The nanobody discussed here covers a largely helical surface of Group 1 truncated hemoglobin, where alanine, leucine and isoleucine side chains lie among polar and charged ones. All structures and outcomes below are computed predictions, and none has been tested experimentally.

Target sequence: MADSLYERLGGHSTLFEAMHRLYEKMQKHPKISHYFENMDIESLTRKQVSFMTRAFGGSPPKEARSLKEIHDNLGISNHDFNVLISLMQETLIEMGIEIATQHEVLAIIENARDDIVKN

Starting nanobody: EVQLVESGGGLVQPGGSLRLSCTTSTSLSSFKVIGWYRQAPGKQRELVASILKSGLKLYADSMKGRFTISRDNARNTVFLEMNNLTTEDTAVYYCNALEVNPDYREYHYWGQGTQVTVSS

Folding the sequences together gives this model.
């Protein structure tokens, strides 16, 4: 049986660490930190890990439309999303994730853009 | 249907340069990531470089500083500029495009490949 992206990334513990590091970086980033004021990083990390587990296993994410609904009124721009993508790559590099796996992980993140970015 | 056409391969001396092109039949904006893999005889296919829809670029460590990926959205073309080539760069180079459907399933599209041979 072929390994899922989830398994190739390193499963739950790796994904949790990646998402937690990502949220910490976003919370400190001067361009986008305001989106995370007074937010519980641990709770956000758990929710994001649940979503990404399904996305990396190839299962349809039930929250695809709720991503859009959650983010519609936040005013997130394409520029803001590009910052997220860059911080995600930085996280994957720091964790020693293979470049081919980074390639696939970042494609999944790019797919979420249209559900998160305000038009 | 999606088609990727590579060009620009050939024979070059060590230290030389080549520019590979990959032209897609559909808009580059329909892909989340486009990049280049290579496969030397008897070796596994390996990622060389890729460029995300955002413009973010990834390079395998051995390619850093020697290879540059870029794109021209108006011409639906992705380029790989390869400098300071060595015999270890000899391989078939494949264009790869990643599409992700609403179910977050990834689909790889591959070109037919273009041969790069580095030889004195």

Residues are numbered sequentially along each chain, not by an antibody scheme. Each variant is built on, and compared with, the best design so far, called the reference.

## L98V

If we introduce L98V in the binder's CDR3 loop, should we expect an improvement? Yes, one is predicted. Valine keeps leucine's contacts with target H103 and A107 but leaves E104. The shorter side chain may let its neighbours settle: binder Y37 now meets target H103, Y104 hydrogen-bonds to target D115, and K32 trades a hydrogen bond to target N111 for a salt bridge to D114. This variant becomes the reference.

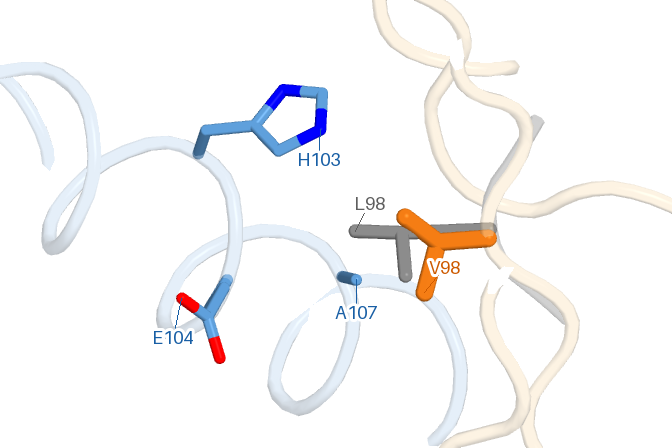
L98V beside target H103, E104 and A107, with the old side chain gray, the new one orange and target residues blue. In every panel, a dashed line is a polar contact in that particular model; the description keeps to bonds found in a majority of the models.

## Y104I/H108Y

Should we worry about Y104I/H108Y in CDR3? Yes, predicted binding is far worse. In the reference, Y104 lies against target F51, A55, I108, N111 and A112, while binder H108 touches target E104. The variant cannot be placed reliably. Losing the aromatic ring at 104 is a plausible cause, but either mutation could be responsible.

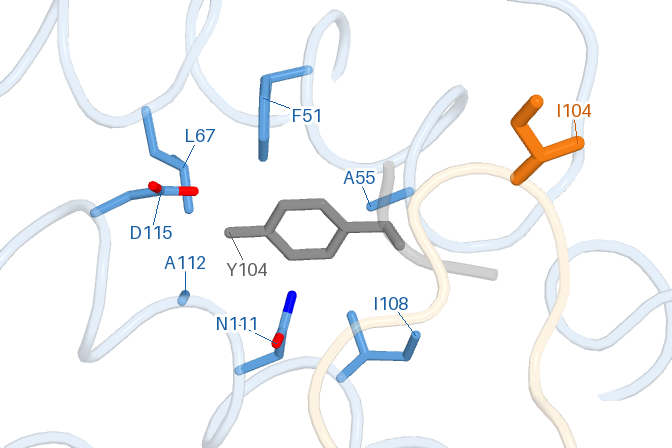
Y104I, overlaid on the reference pose, with target F51, A55, I108 and D115.

## K32P/L58Y

Does K32P/L58Y, spanning CDR1 and CDR2, hold the target as well as before? No, its modelled hold is much weaker. Proline cannot make lysine's salt bridge to target D114. Tyrosine at 58 still reaches target Q89 and I99 but loses Q102, H103 and L106, perhaps because its ring fits poorly there.

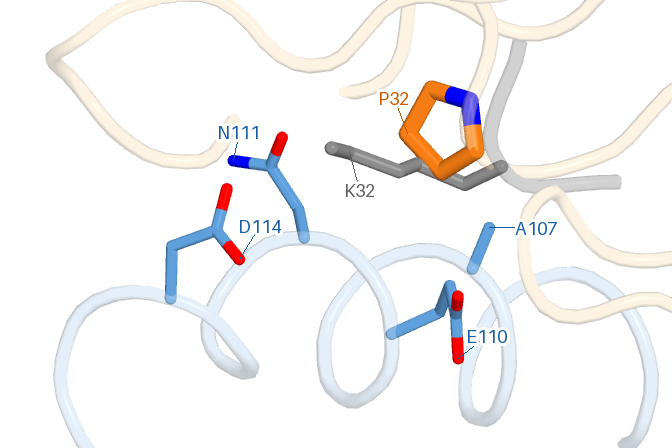
K32P with target A107, E110, N111 and D114.

## D103G

Is D103G in CDR3 expected to keep, gain or lose binding? It is likely to keep it. The aspartate has no stable partner and glycine only grazes target G58, so little seems to be at stake. The reference stands.

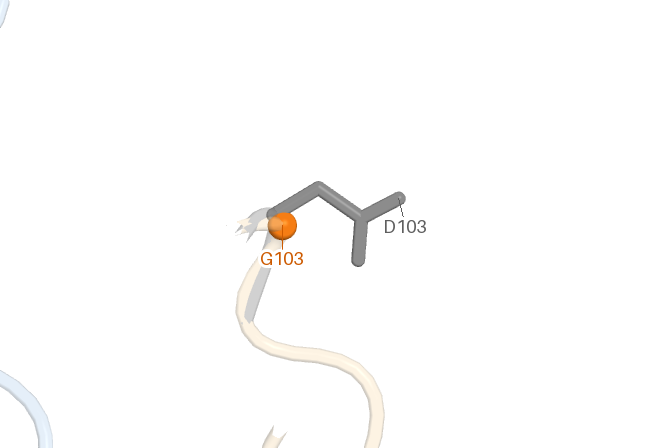
D103G, with no target residue near enough to draw.

## Y104W

With Y104W, would the binder hold on more firmly? No, about as firmly, by prediction. Tryptophan covers the same patch and adds target P61 and L67, but the hydrogen bond to target D115 goes, as does the one from binder N101 to target N111. Extra packing may offset those losses. Tyrosine stays.

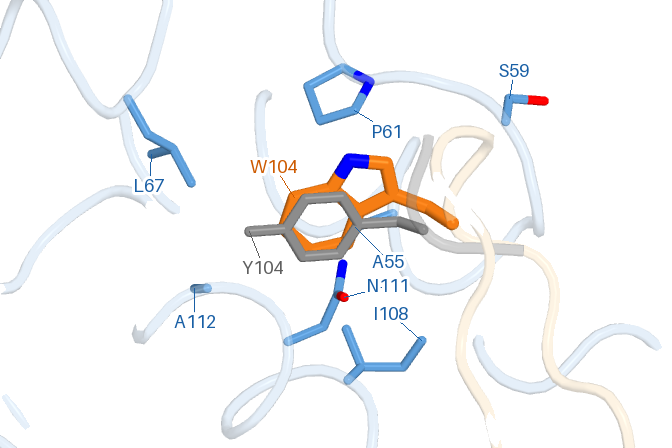
Y104W among target A55, P61, L67, I108 and N111.

## L56V/V100G

Should we expect L56V/V100G to improve the binder? No, expect a steep decline. In CDR2, valine at 56 retains the contacts with target I85 and Q89. In CDR3, glycine gives up target A107 and hardly reaches N111. That lost packing may matter, though the two effects cannot be separated.

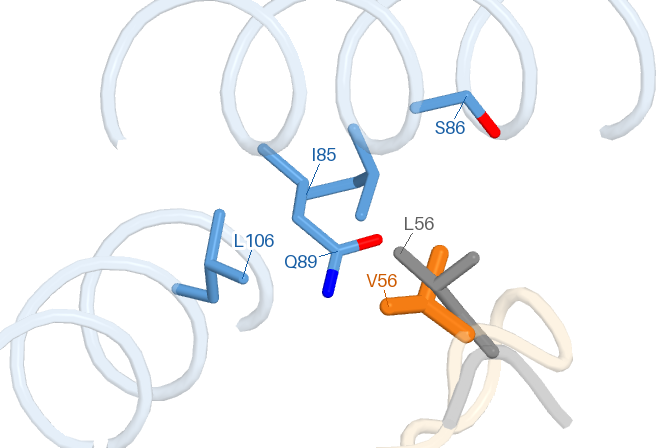
L56V with target I85, S86, Q89 and L106.

## K53R

Is K53R in CDR2 cause for concern? No, it leaves predicted binding about the same. Lysine only brushes target E110, whereas arginine rests against it and forms a salt bridge with D114. However, it also nears the positive target R113, and binder L52 and S54 lose contacts with E110. These changes may cancel, and the mutation is not kept.

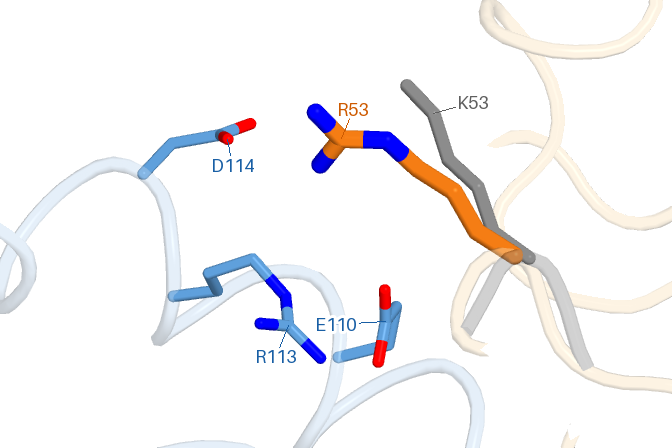
K53R with target E110, R113 and D114.

## K57T/Y59I

Does the binder hold on as well with K57T/Y59I in CDR2? Yes, just as well in the prediction. Position 57 bonds to target Q89 through its backbone, which threonine also supplies, and either residue at 59 only skims target I99. The reference is unchanged.

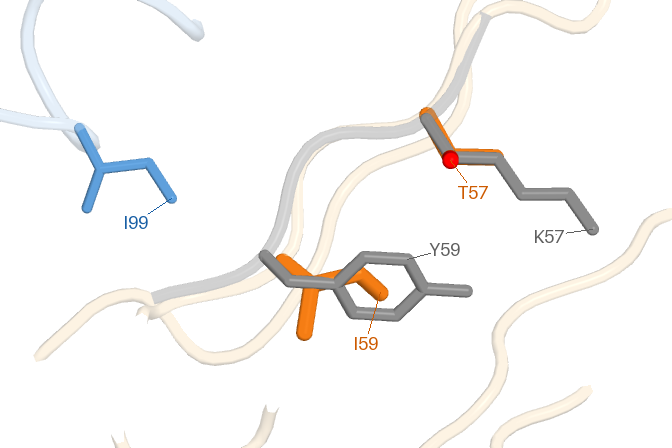
K57T/Y59I with target I99.

## I34Y

Would I34Y in CDR1 keep, gain or lose binding? It is predicted to keep it. Both side chains make only glancing contact with target H103. Polar links to target E110, D114 and D115 disappear elsewhere, and the contacts do not explain why this costs so little. Isoleucine stays.

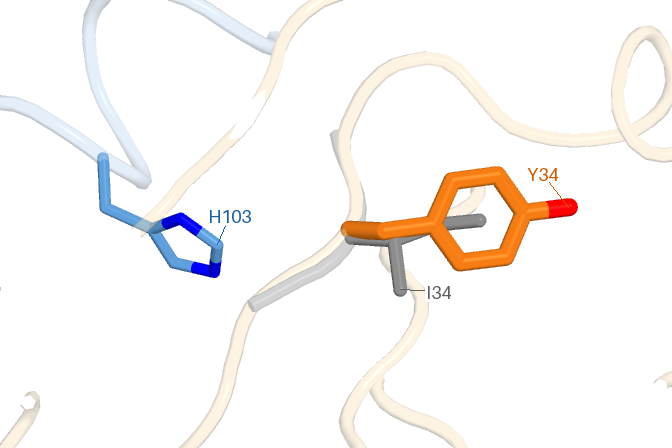
I34Y with target H103.

## L58P

Would L58P in CDR2 give a firmer hold? No, the predicted hold is weaker. Proline retains target Q89 and L106 but loses I99, Q102 and H103, and binder K32 loses its salt bridge. This single mutation suggests that leucine's reach matters, although proline may also strain the backbone.

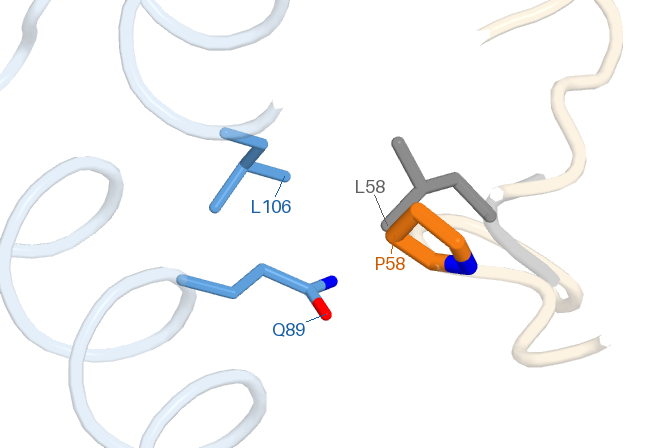
L58P with target Q89 and L106, the old binder overlaid on the new pose.

## K57A/L58G

If we make K57A/L58G, is an improvement likely? No, a large decline is predicted. The backbone hydrogen bond from 57 to target Q89 disappears, and glycine leaves only faint contact where leucine lay across target Q89, I99, Q102, H103 and L106. Uncovering that patch probably contributes.

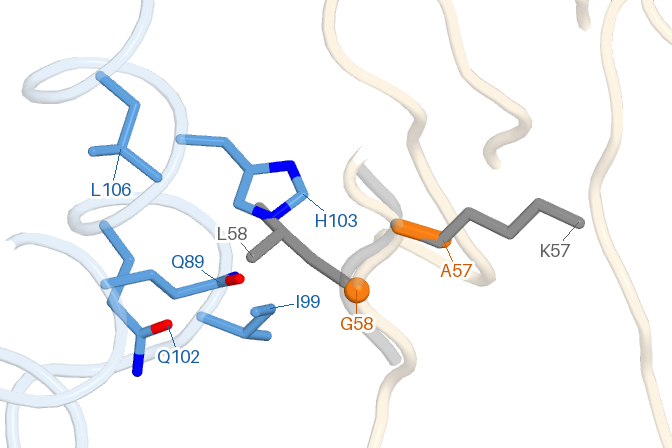
K57A/L58G with target Q89, I99, Q102, H103 and L106.

## S54G/L56S

Should we worry about S54G/L56S in CDR2? No, modelled binding hardly moves. Glycine loses serine's side-chain hydrogen bond to target E110 but keeps the backbone one, while serine at 56 largely withdraws from target I85 and Q89. Both original side chains appear dispensable, though the reference retains them.

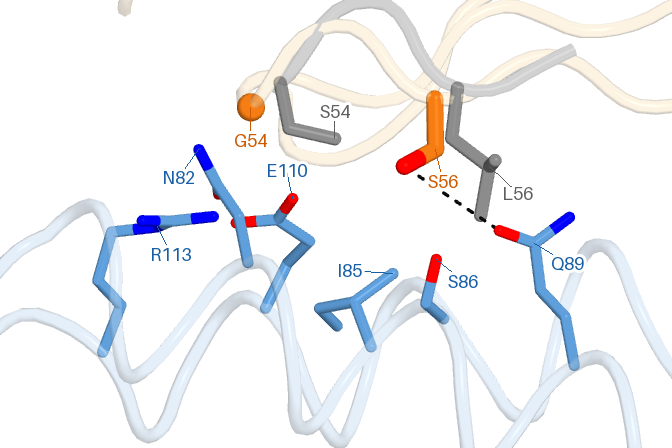
S54G/L56S with target I85, Q89, E110 and their neighbours.

## L56I/V100L

Does L56I/V100L hold on as well as the reference? No, it is predicted to hold far less well. Isoleucine trades target Q89 for S86, and leucine at 100 adds target I108. Meanwhile, binder N101 loses its backbone bond to target N111, and Y37 and S50 lose packing against target H103. Extra bulk at 100 or the changed branching at 56 may shift the binder.

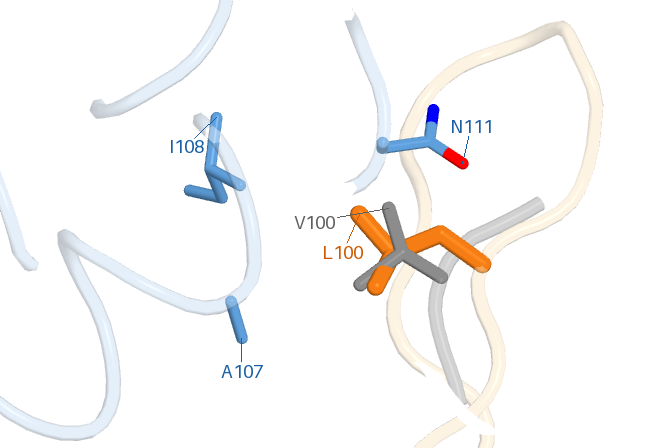
V100L with target A107, I108 and N111.

## V33I/L52V

Is V33I/L52V expected to keep, gain or lose binding? It is likely to gain. The larger residue at 33, in CDR1, still touches target H103 and A107, and the smaller one at 52, in CDR2, still touches target L106 and E110. Binder K53 now rests on E110, while S54 loses its hydrogen bonds there. The fit may be snugger, but the contacts alone do not explain the gain. This variant, which also carries L98V, becomes the reference.

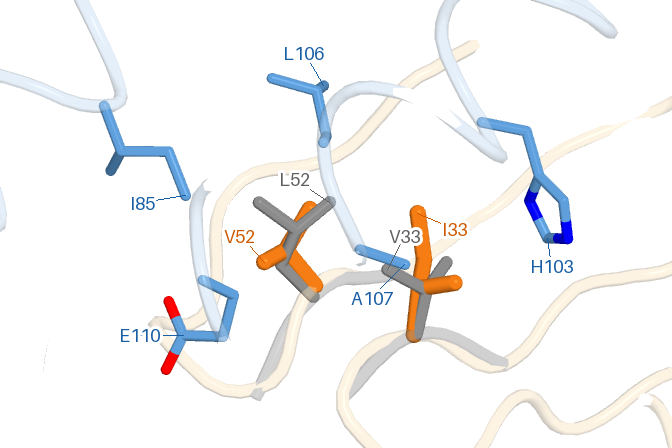
V33I/L52V with target I85, H103, L106, A107 and E110.

## L56H

With L56H, would the grip be firmer? No, the computed grip is about the same. Histidine stays against target I85 and adds hydrogen bonds to S86 and Q89. Binder K32, K57 and Y104 lose polar links, possibly offsetting that gain. Leucine stays.

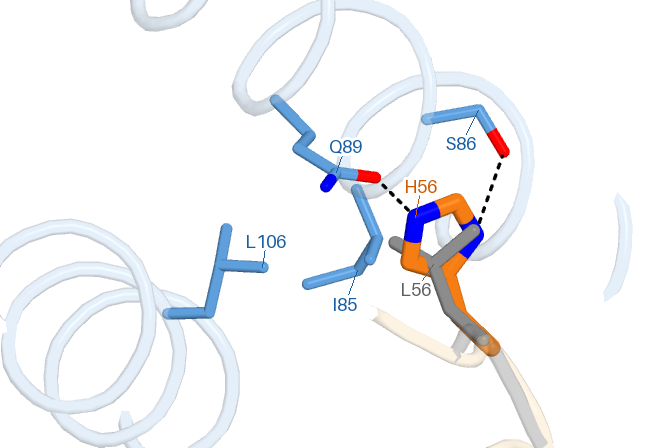
L56H with target I85, S86, Q89 and L106.

## D103G on the new reference

If we introduce D103G now, should the binder improve? No, expect no meaningful change. Neither aspartate nor glycine makes lasting contact with the target, and the mutation is again left out.

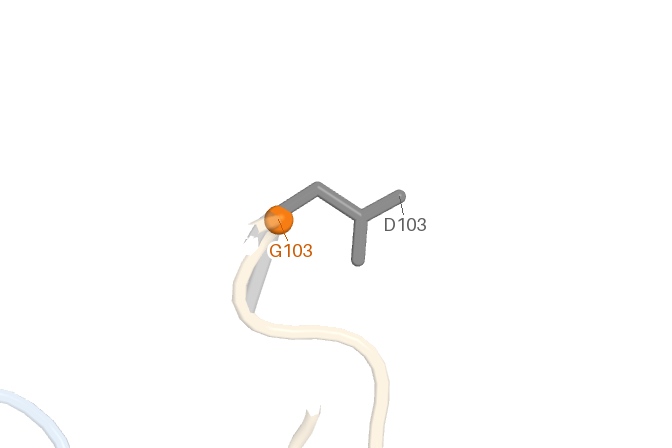
D103G, with no target residue within drawing range.

## G35Y/L56F

Is G35Y/L56F cause for concern? Yes, binding is predicted to worsen sharply. In the reference, G35 in CDR1 just reaches target H103, and L56 lies on target I85 and Q89. The variant has no dependable pose. There may be no room for tyrosine at 35, but phenylalanine at 56 could also be responsible.

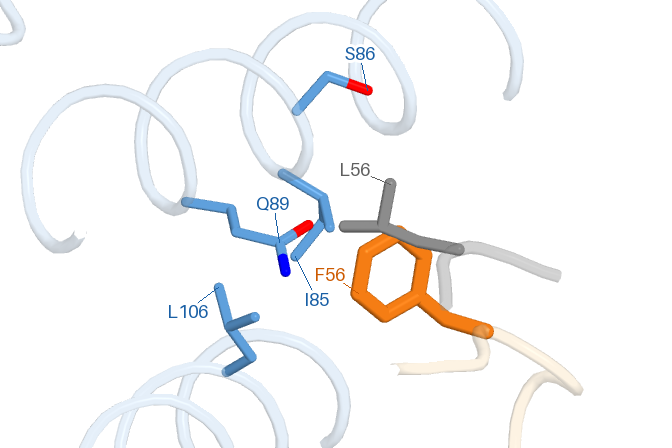
L56F with target I85, S86, Q89 and L106.

## What this target wants

The best design is V33I/L52V/L98V, predicted to be far better than the start and to form a confidently modelled interface.

Final sequence: EVQLVESGGGLVQPGGSLRLSCTTSTSLSSFKIIGWYRQAPGKQRELVASIVKSGLKLYADSMKGRFTISRDNARNTVFLEMNNLTTEDTAVYYCNAVEVNPDYREYHYWGQGTQVTVSS

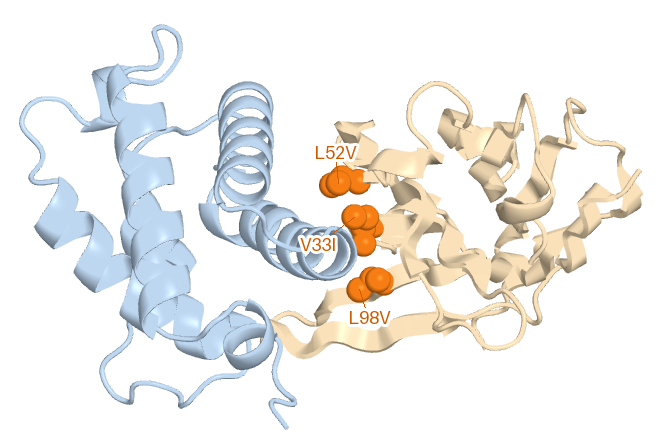
The final complex, with the target pale blue, the binder pale orange and the side chains that differ from the start as orange spheres.

The predictions favor closely fitted aliphatic side chains over target H103, L106 and A107: valine at binder position 98, and isoleucine at 33 together with valine at 52. They favor leucine at 58, against target I99, Q102 and L106, since every variant replacing it fares worse. At binder 104, either tyrosine or tryptophan suits the patch around target F51, A55 and I108.

Polar contacts complete the modelled interface. Binder S50 and N96 hydrogen-bond to target H103, the K57 and N101 backbones bond to target Q89 and N111, and K32 pairs with target D114, though some variants lose that salt bridge at little cost. New polar contacts from binder 53 or 56 bring no predicted gain, and binder 34, 54, 59 and 103 tolerate the changes tried.

The predictions argue against proline at 58. More tentatively, because these mutations come only in pairs, they also discourage glycine or tyrosine at 58, proline at 32, bulk at 35, resizing V100 and removing the aromatic ring at 104.